# Nanobody changes against a Thermoproteaceae glycosyltransferase 2-like protein

The target was a glycosyltransferase 2-like domain-containing protein from Thermoproteaceae.

Target sequence: MMVKASVVWLNYNSMRFIDIAIKSLDSFLNLDFDGYELIVVDNTSTDGSFERIKKFIEEKRPSGVRVRVIRNERNLGYAGGMNVGWEARDPDSKYVAFVMDS

Starting nanobody, numbered sequentially along its chain: QVQLVESGGGLVQAEGSLRLSCLVSGDTSSVVLMGWYRQAPGKQREFVARIFDDGDTEYADSVRGRFTISKDNSKKTLYLQMGSLQPEDTAVYYCRLLSGRIYWGQGTQVTVSS

Structure prediction before any mutation:
Amino acid sequence: MMVKASVVWLNYNSMRFIDIAIKSLDSFLNLDFDGYELIVVDNTSTDGSFERIKKFIEEKRPSGVRVRVIRNERNLGYAGGMNVGWEARDPDSKYVAFVMDS
Amino acid sequence: QVQLVESGGGLVQAEGSLRLSCLVSGDTSSVVLMGWYRQAPGKQREFVARIFDDGDTEYADSVRGRFTISKDNSKKTLYLQMGSLQPEDTAVYYCRLLSGRIYWGQGTQVTVSS
Repeated sequence: MMVKASVVWLNYNSMRFIDIAIKSLDSFLNLDFDGYELIVVDNTSTDGSFERIKKFIEEKRPSGVRVRVIRNERNLGYAGGMNVGWEARDPDSKYVAFVMDS
Repeated sequence: QVQLVESGGGLVQAEGSLRLSCLVSGDTSSVVLMGWYRQAPGKQREFVARIFDDGDTEYADSVRGRFTISKDNSKKTLYLQMGSLQPEDTAVYYCRLLSGRIYWGQGTQVTVSS
């Protein structure tokens, strides 16, 4: 599958809003768009939200979109976390969307 | 601080093989991915191959099936095994590491003669 677009979805300590975060993530797993990838970046969450998000993705077992999960070793801030996703994108990707759920 | 030193480049005949190494020094605890890029004279630097910390690998179409990226975490070394080399593979090859910021090596020249 040729990746045309990359969605960078950033998580940081979203347990307070985990139901909303999971709904957001689920929506991006089901986009009606051909040829995209989802890059989930966790900015060193400490509230259990990363574990919940990772478990959700594993249980969802998405087959129509390439999903990559990255955990940063420290909180890099909004711009730093998004930059990790940007740099991890498929080399062929032409478009990038940045999504922060909190 | 992270420093990257490439080695293993040189002159090789077409259809030959080379193995590039990239020695990583410094703090590697937060590495997300490592990779190889190359730049031929007068061209932009282009992606060759990368390996994520979980071992997943990706290749440019032009090298798929001929090149293999690997790493040895105990030696802090990234490798690129290049097989079936062609003159169009001639370039300076650069090691790249992403760990919250980007690090590049100085490059190693690969020259493939016909």

All structures and binding outcomes here were estimated by computation, and none was measured.

## Arg50 and the CDR1 loop

The first mutant carried Arg50→Thr in the binder's CDR2. Arg50 had hydrogen-bonded to the backbone of target Ala88 and Arg89 and rested against Pro91, close to the like charge of Arg66. The change was predicted to weaken binding, so the starting design remained the incumbent. No reliable pose emerged, perhaps because threonine was too short to reach that backbone.

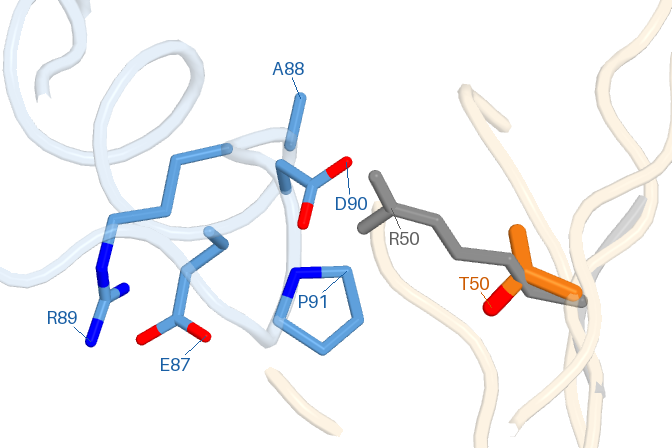
Arg50→Thr overlaid on the earlier pose near target Glu87 to Pro91, with the old side chain gray, the new one orange and target residues blue. The close-ups each come from a single predicted structure, whose polar contacts are dashed; only those that persist from model to model count as bonds in the text.

Leu33→Tyr replaced a CDR1 side chain that lay against Ala88 on a target helix. This was expected to help, and the mutant became the incumbent. Tyr33 hydrogen-bonded to the backbone of target Glu87, while binder Leu98 gained contact with Ala88. The hydroxyl probably supplied a polar anchor that leucine could not.

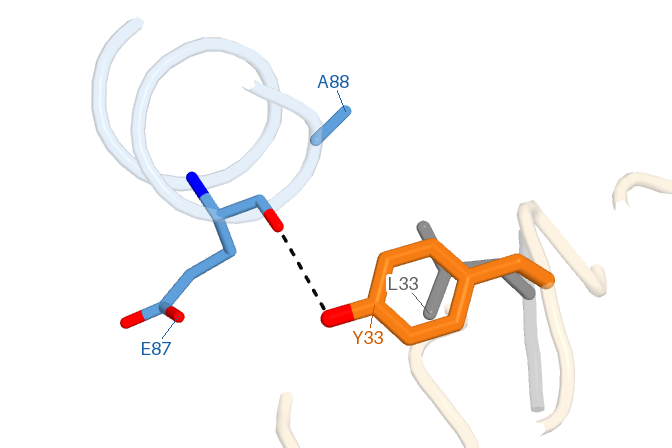
Leu33→Tyr beside target Glu87 and Ala88.

With Tyr33 in place, Arg50→Asp reversed the charge of the residue bonded to the backbone of target Ala88 and Arg89. Binding was predicted to weaken sharply, and the complex could not be placed with confidence. A short carboxylate cannot donate hydrogen bonds to backbone carbonyls and may have been repelled by them.

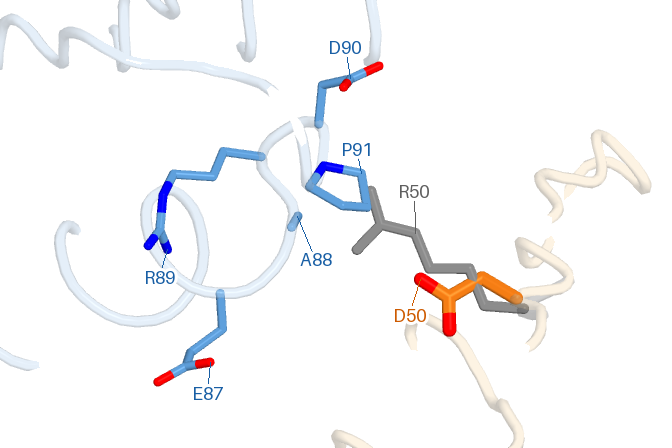
Arg50→Asp overlaid on the earlier pose near target Glu87 to Pro91.

Val32→Leu lengthened the CDR1 residue touching Ile70 on a target strand. The change was expected to hurt badly. No dependable pose was found, which suggested that this hydrophobic contact had little room for a longer, differently branched side chain.

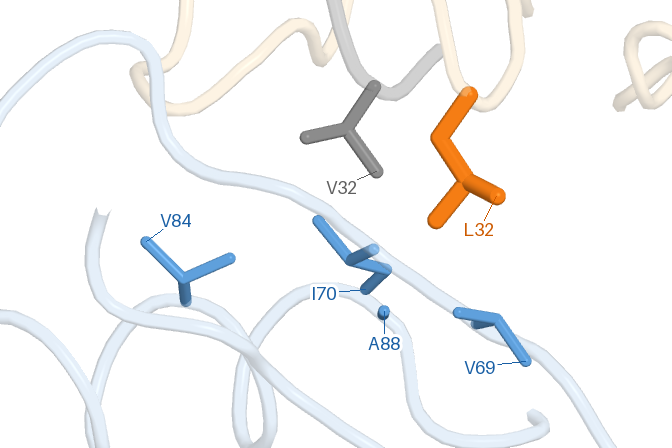
Val32→Leu among target Val69, Ile70, Val84 and Ala88.

Ser30→Arg altered the CDR1 residue resting against Glu73 in a target loop. Predicted binding was essentially unchanged, and the incumbent stayed. Arg30 touched Glu73 without forming a salt bridge and sat near the positive target Arg71, while binder Leu98 lost Ala88. Any attraction to the glutamate may have been cancelled by the neighbouring arginine.

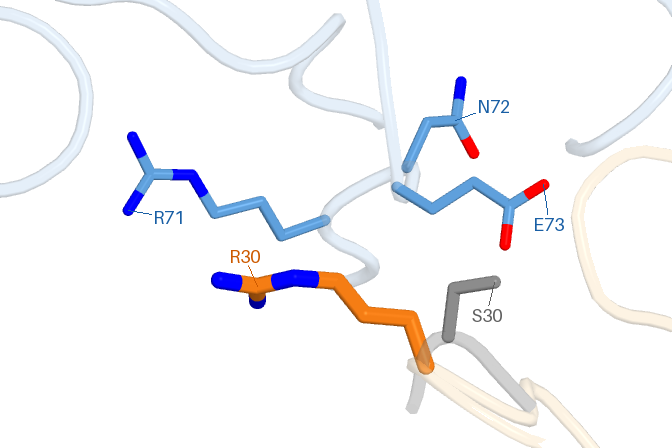
Ser30→Arg beside target Arg71, Asn72 and Glu73.

Tyr33→Phe removed the hydroxyl from the binder residue bonded to the backbone of target Glu87. That was predicted to weaken binding. The ring still lay against Glu87 and Ala88, but the hydrogen bond was gone, pointing to the hydroxyl as a source of tyrosine's advantage.

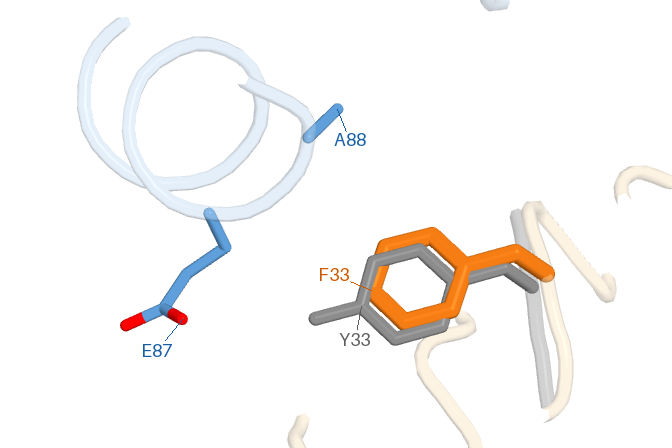
Tyr33→Phe beside target Glu87 and Ala88.

Arg50→Lys kept a positive charge on the binder residue that met the backbone of target Ala88 and Arg89 and touched Pro91. It was expected to hurt severely, and it gave no convincing pose. Since threonine and aspartate had also fared poorly, the site seemed to need arginine's reach and its flat guanidinium group, which can donate hydrogen bonds in several directions.

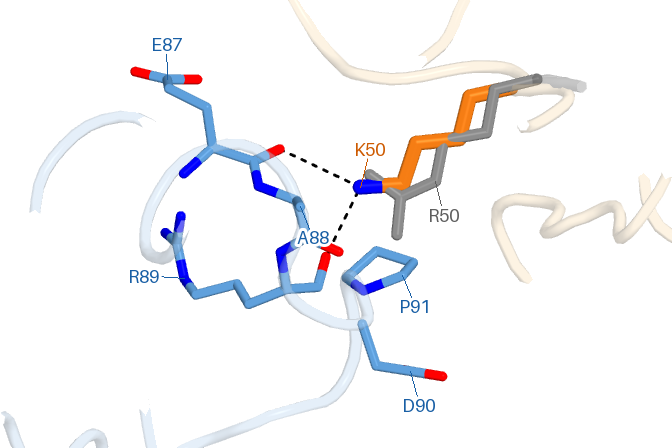
Arg50→Lys near target Glu87 to Pro91.

## CDR1 against the Glu73 loop and the Glu87 helix

Ser30→Phe put an aromatic ring where the binder's serine had touched target Glu73. Binding was predicted to strengthen, making this mutant, with Phe30 and Tyr33, the incumbent. Phe30 lay against Asn72 as well as Glu73. Its broad, uncharged face probably covered more of the loop without bringing a positive charge near target Arg71.

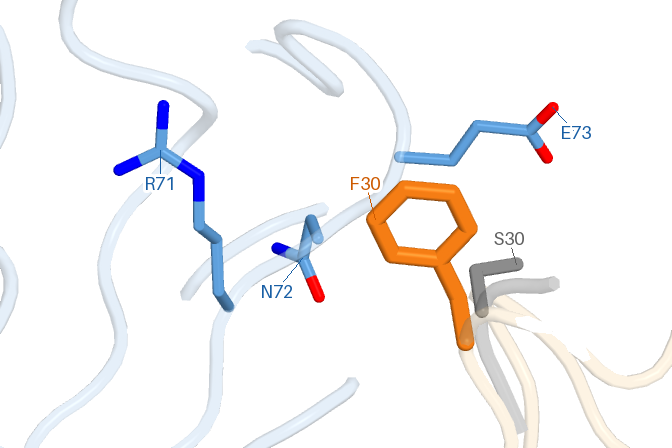
Ser30→Phe beside target Arg71, Asn72 and Glu73.

Phe30→Pro exchanged that ring, which spanned target Asn72 and Glu73, for a small cyclic residue. This was expected to hurt greatly. Pro30 retained only Glu73, and binder Leu98 lost Ala88. Elsewhere, binder Arg50 gained a hydrogen bond to the Glu87 backbone, and like-charge pairings shifted. Proline likely covered too little of the loop and may also have distorted CDR1.

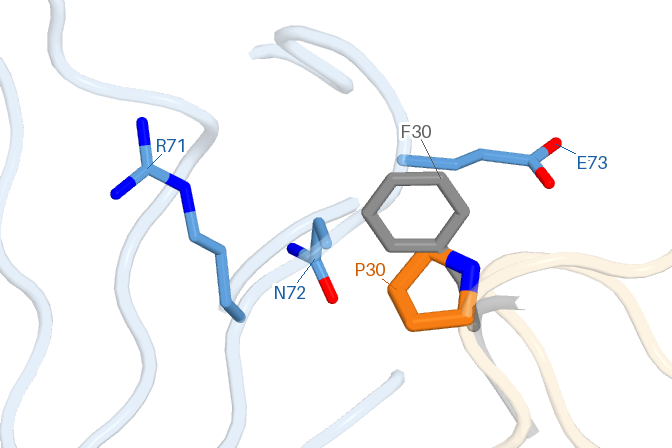
Phe30→Pro beside target Arg71, Asn72 and Glu73.

Tyr33→Ile placed an aliphatic side chain at the binder position bonded to the backbone of target Glu87. A large weakening of binding was predicted, with no trustworthy pose. Isoleucine lacked the hydroxyl, but so had the original leucine, so its branching close to the backbone may have been a further problem.

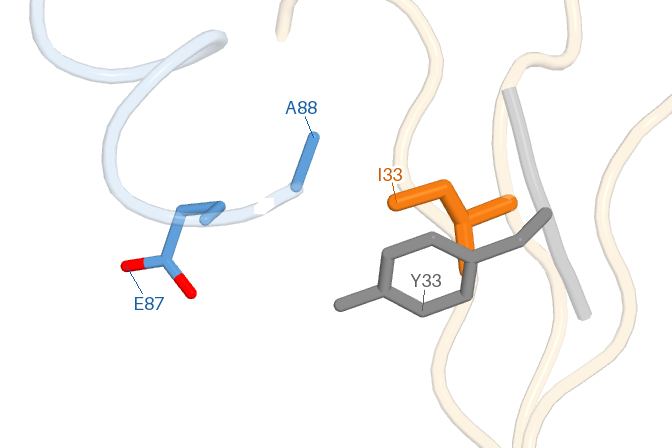
Tyr33→Ile beside target Glu87 and Ala88.

Phe30→Ile kept the binder residue over target Asn72 and Glu73 hydrophobic. The mutant was predicted to bind far more weakly than the incumbent. Like proline, Ile30 touched Glu73 alone, and binder Leu98 again lost Ala88. Binder Asp27 moved away from the like charge of Glu73, without evident benefit. Phenylalanine's shape and reach apparently mattered more than hydrophobicity alone.

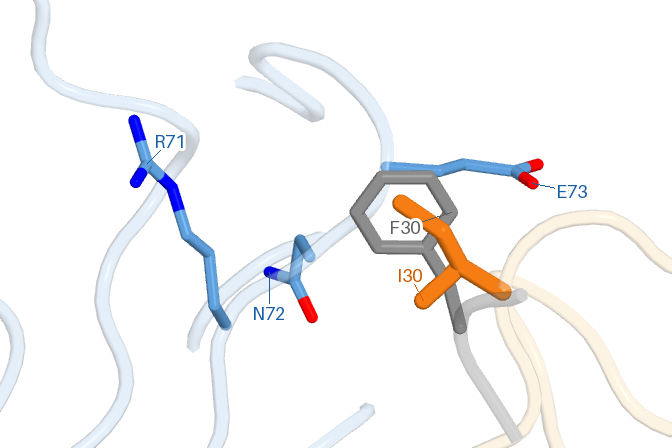
Phe30→Ile beside target Arg71, Asn72 and Glu73.

Tyr33→Phe was then made in the incumbent containing Phe30, again at the residue bonded to the backbone of target Glu87. Here it was expected to hurt heavily. Phe33 merely touched Glu87, while binder Phe30 lost Asn72 and Leu98 lost Ala88. The tyrosine's hydrogen bond may therefore have helped to seat other parts of the binder too.

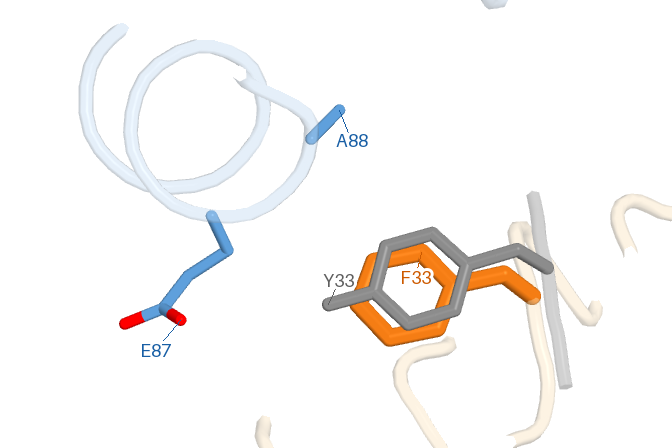
Tyr33→Phe in the Phe30 design, beside target Glu87 and Ala88.

## CDR3 along the Glu87 helix

Arg96→Lys changed the CDR3 residue that formed a salt bridge with target Glu87. It was predicted to weaken binding. Lys96 kept the bridge, but the surroundings shifted: binder Tyr33 gained contact with Ala88 and Arg50 bonded to the Glu87 backbone, whereas Phe30 lost Asn72 and Leu98 lost Ala88. Binder Asp61 also approached the like charge of target Asp92, as Asp27 left Glu73. Arginine's geometry may have held the binder in a more favorable position.

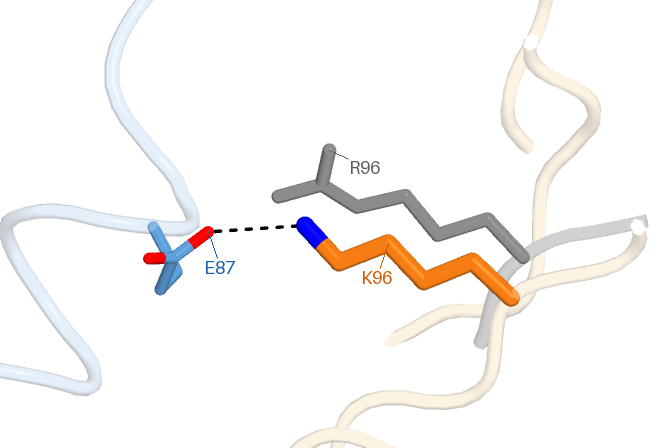
Arg96→Lys beside target Glu87.

Ile102→Val shortened a CDR3 side chain lying against target Glu87. The change was expected to help, and Val102 joined Phe30 and Tyr33 in the new incumbent. Valine touched the same glutamate, so the contacts did not explain the gain.

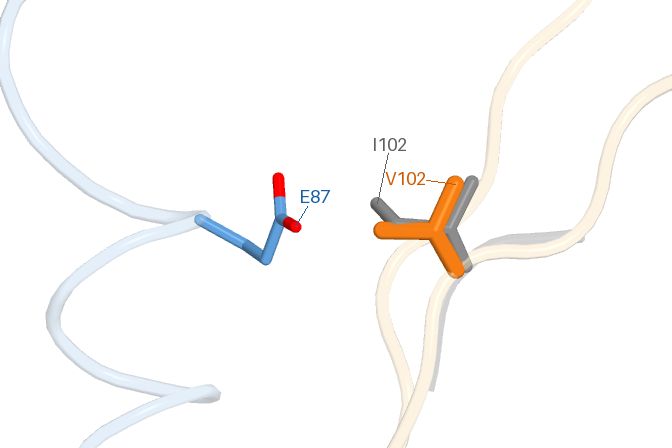
Ile102→Val beside target Glu87.

Gly100→Leu added a side chain where CDR3 had only grazed target Leu76 and Val84. Binding was predicted to weaken greatly, and the pose became uncertain. Although those neighbours were hydrophobic, there may have been no room for leucine, or the loop may have needed glycine's backbone flexibility.

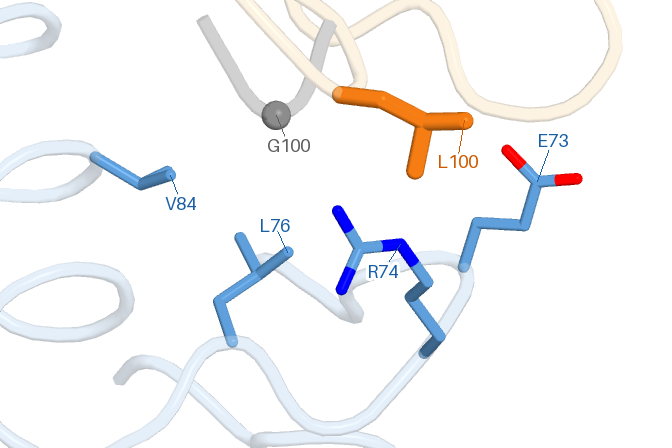
Gly100→Leu overlaid on the earlier pose near target Glu73, Arg74, Leu76 and Val84.

Leu98→Arg introduced a charge at the CDR3 position nestled against target Glu87 and Ala88. This was expected to hurt substantially, and no reliable arrangement of the complex was found. Despite the nearby glutamate, a long, charged side chain probably fitted poorly against this part of the helix.

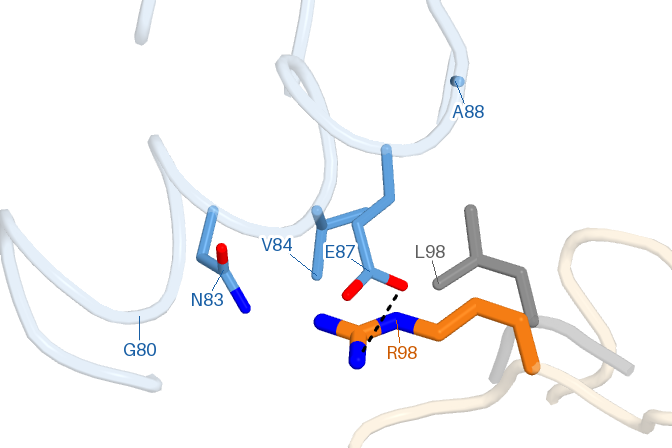
Leu98→Arg among target Gly80, Asn83, Val84, Glu87 and Ala88.

Leu98→His put a polar ring at the same binder position, where leucine touched target Glu87 and Ala88. The prediction was for much weaker binding, again without a credible pose. Together with the arginine mutant, this suggested that the site preferred a compact, nonpolar side chain.

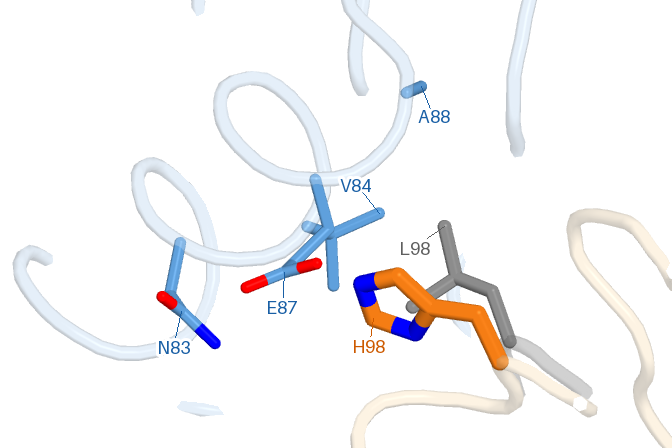
Leu98→His among target Asn83, Val84, Glu87 and Ala88.

## CDR2 beside Arg68

Phe52→Trp enlarged the CDR2 ring resting against Arg68 on a target strand. It was predicted to strengthen binding, and the mutant became the incumbent. Trp52 kept Arg68 and also reached Ala88, so the larger ring plausibly filled space between the target's strand and helix.

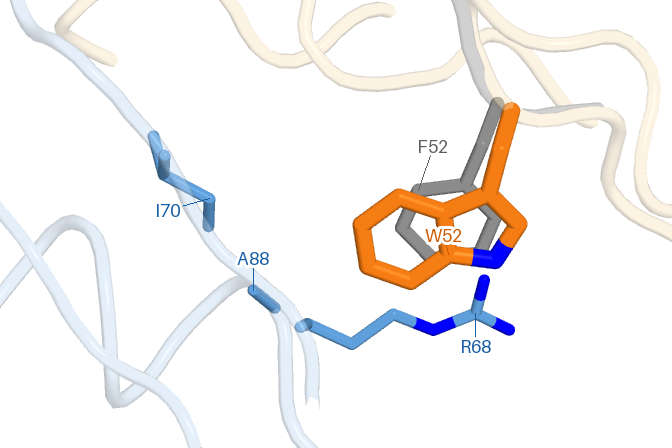
Phe52→Trp among target Arg68, Ile70 and Ala88.

## The whole interface

The best design overall combined Ser30→Phe, Leu33→Tyr, Phe52→Trp and Ile102→Val. It had a confidently modelled interface and was predicted to bind far more strongly than the starting nanobody.

Final sequence: QVQLVESGGGLVQAEGSLRLSCLVSGDTSFVVYMGWYRQAPGKQREFVARIWDDGDTEYADSVRGRFTISKDNSKKTLYLQMGSLQPEDTAVYYCRLLSGRVYWGQGTQVTVSS

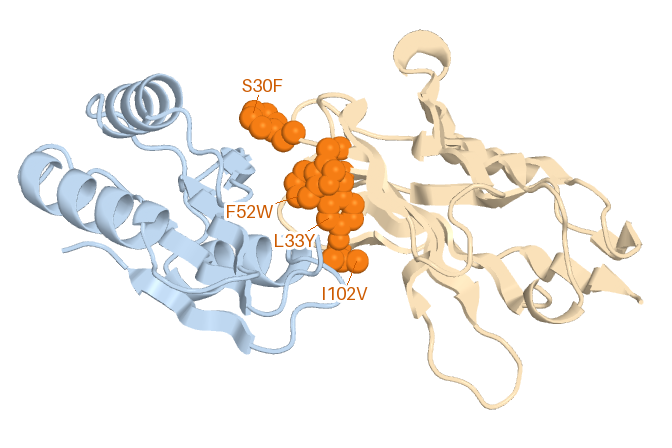
The final complex, with the target pale blue, the binder pale orange and side chains that differ from the start as orange spheres.

The predictions favored an interface centred on target Glu87, Ala88 and Arg89. On the binder, this called for Arg50 and Tyr33 to hydrogen-bond to the backbone, Arg96 to pair with the Glu87 side chain, nonpolar Leu98 against the helix, and valine over isoleucine at 102. Broad aromatic rings were favored on the flanks, with Phe30 over target Asn72 and Glu73 and Trp52 between Arg68 and Ala88, while compact Val32 suited target Ile70.

Binder Asp56 formed a salt bridge with target Arg68, Glu58 paired with Arg66 and Arg68, and Phe47 touched Pro91. These positions were never varied, so their importance remained untested.

The predictions argued against shortening or reversing the charge of binder Arg50, using lysine at 50 or 96, removing the Tyr33 hydroxyl, or replacing Phe30 with proline or isoleucine. They also disfavored added bulk at 32 or 100, and polar or charged side chains at 98.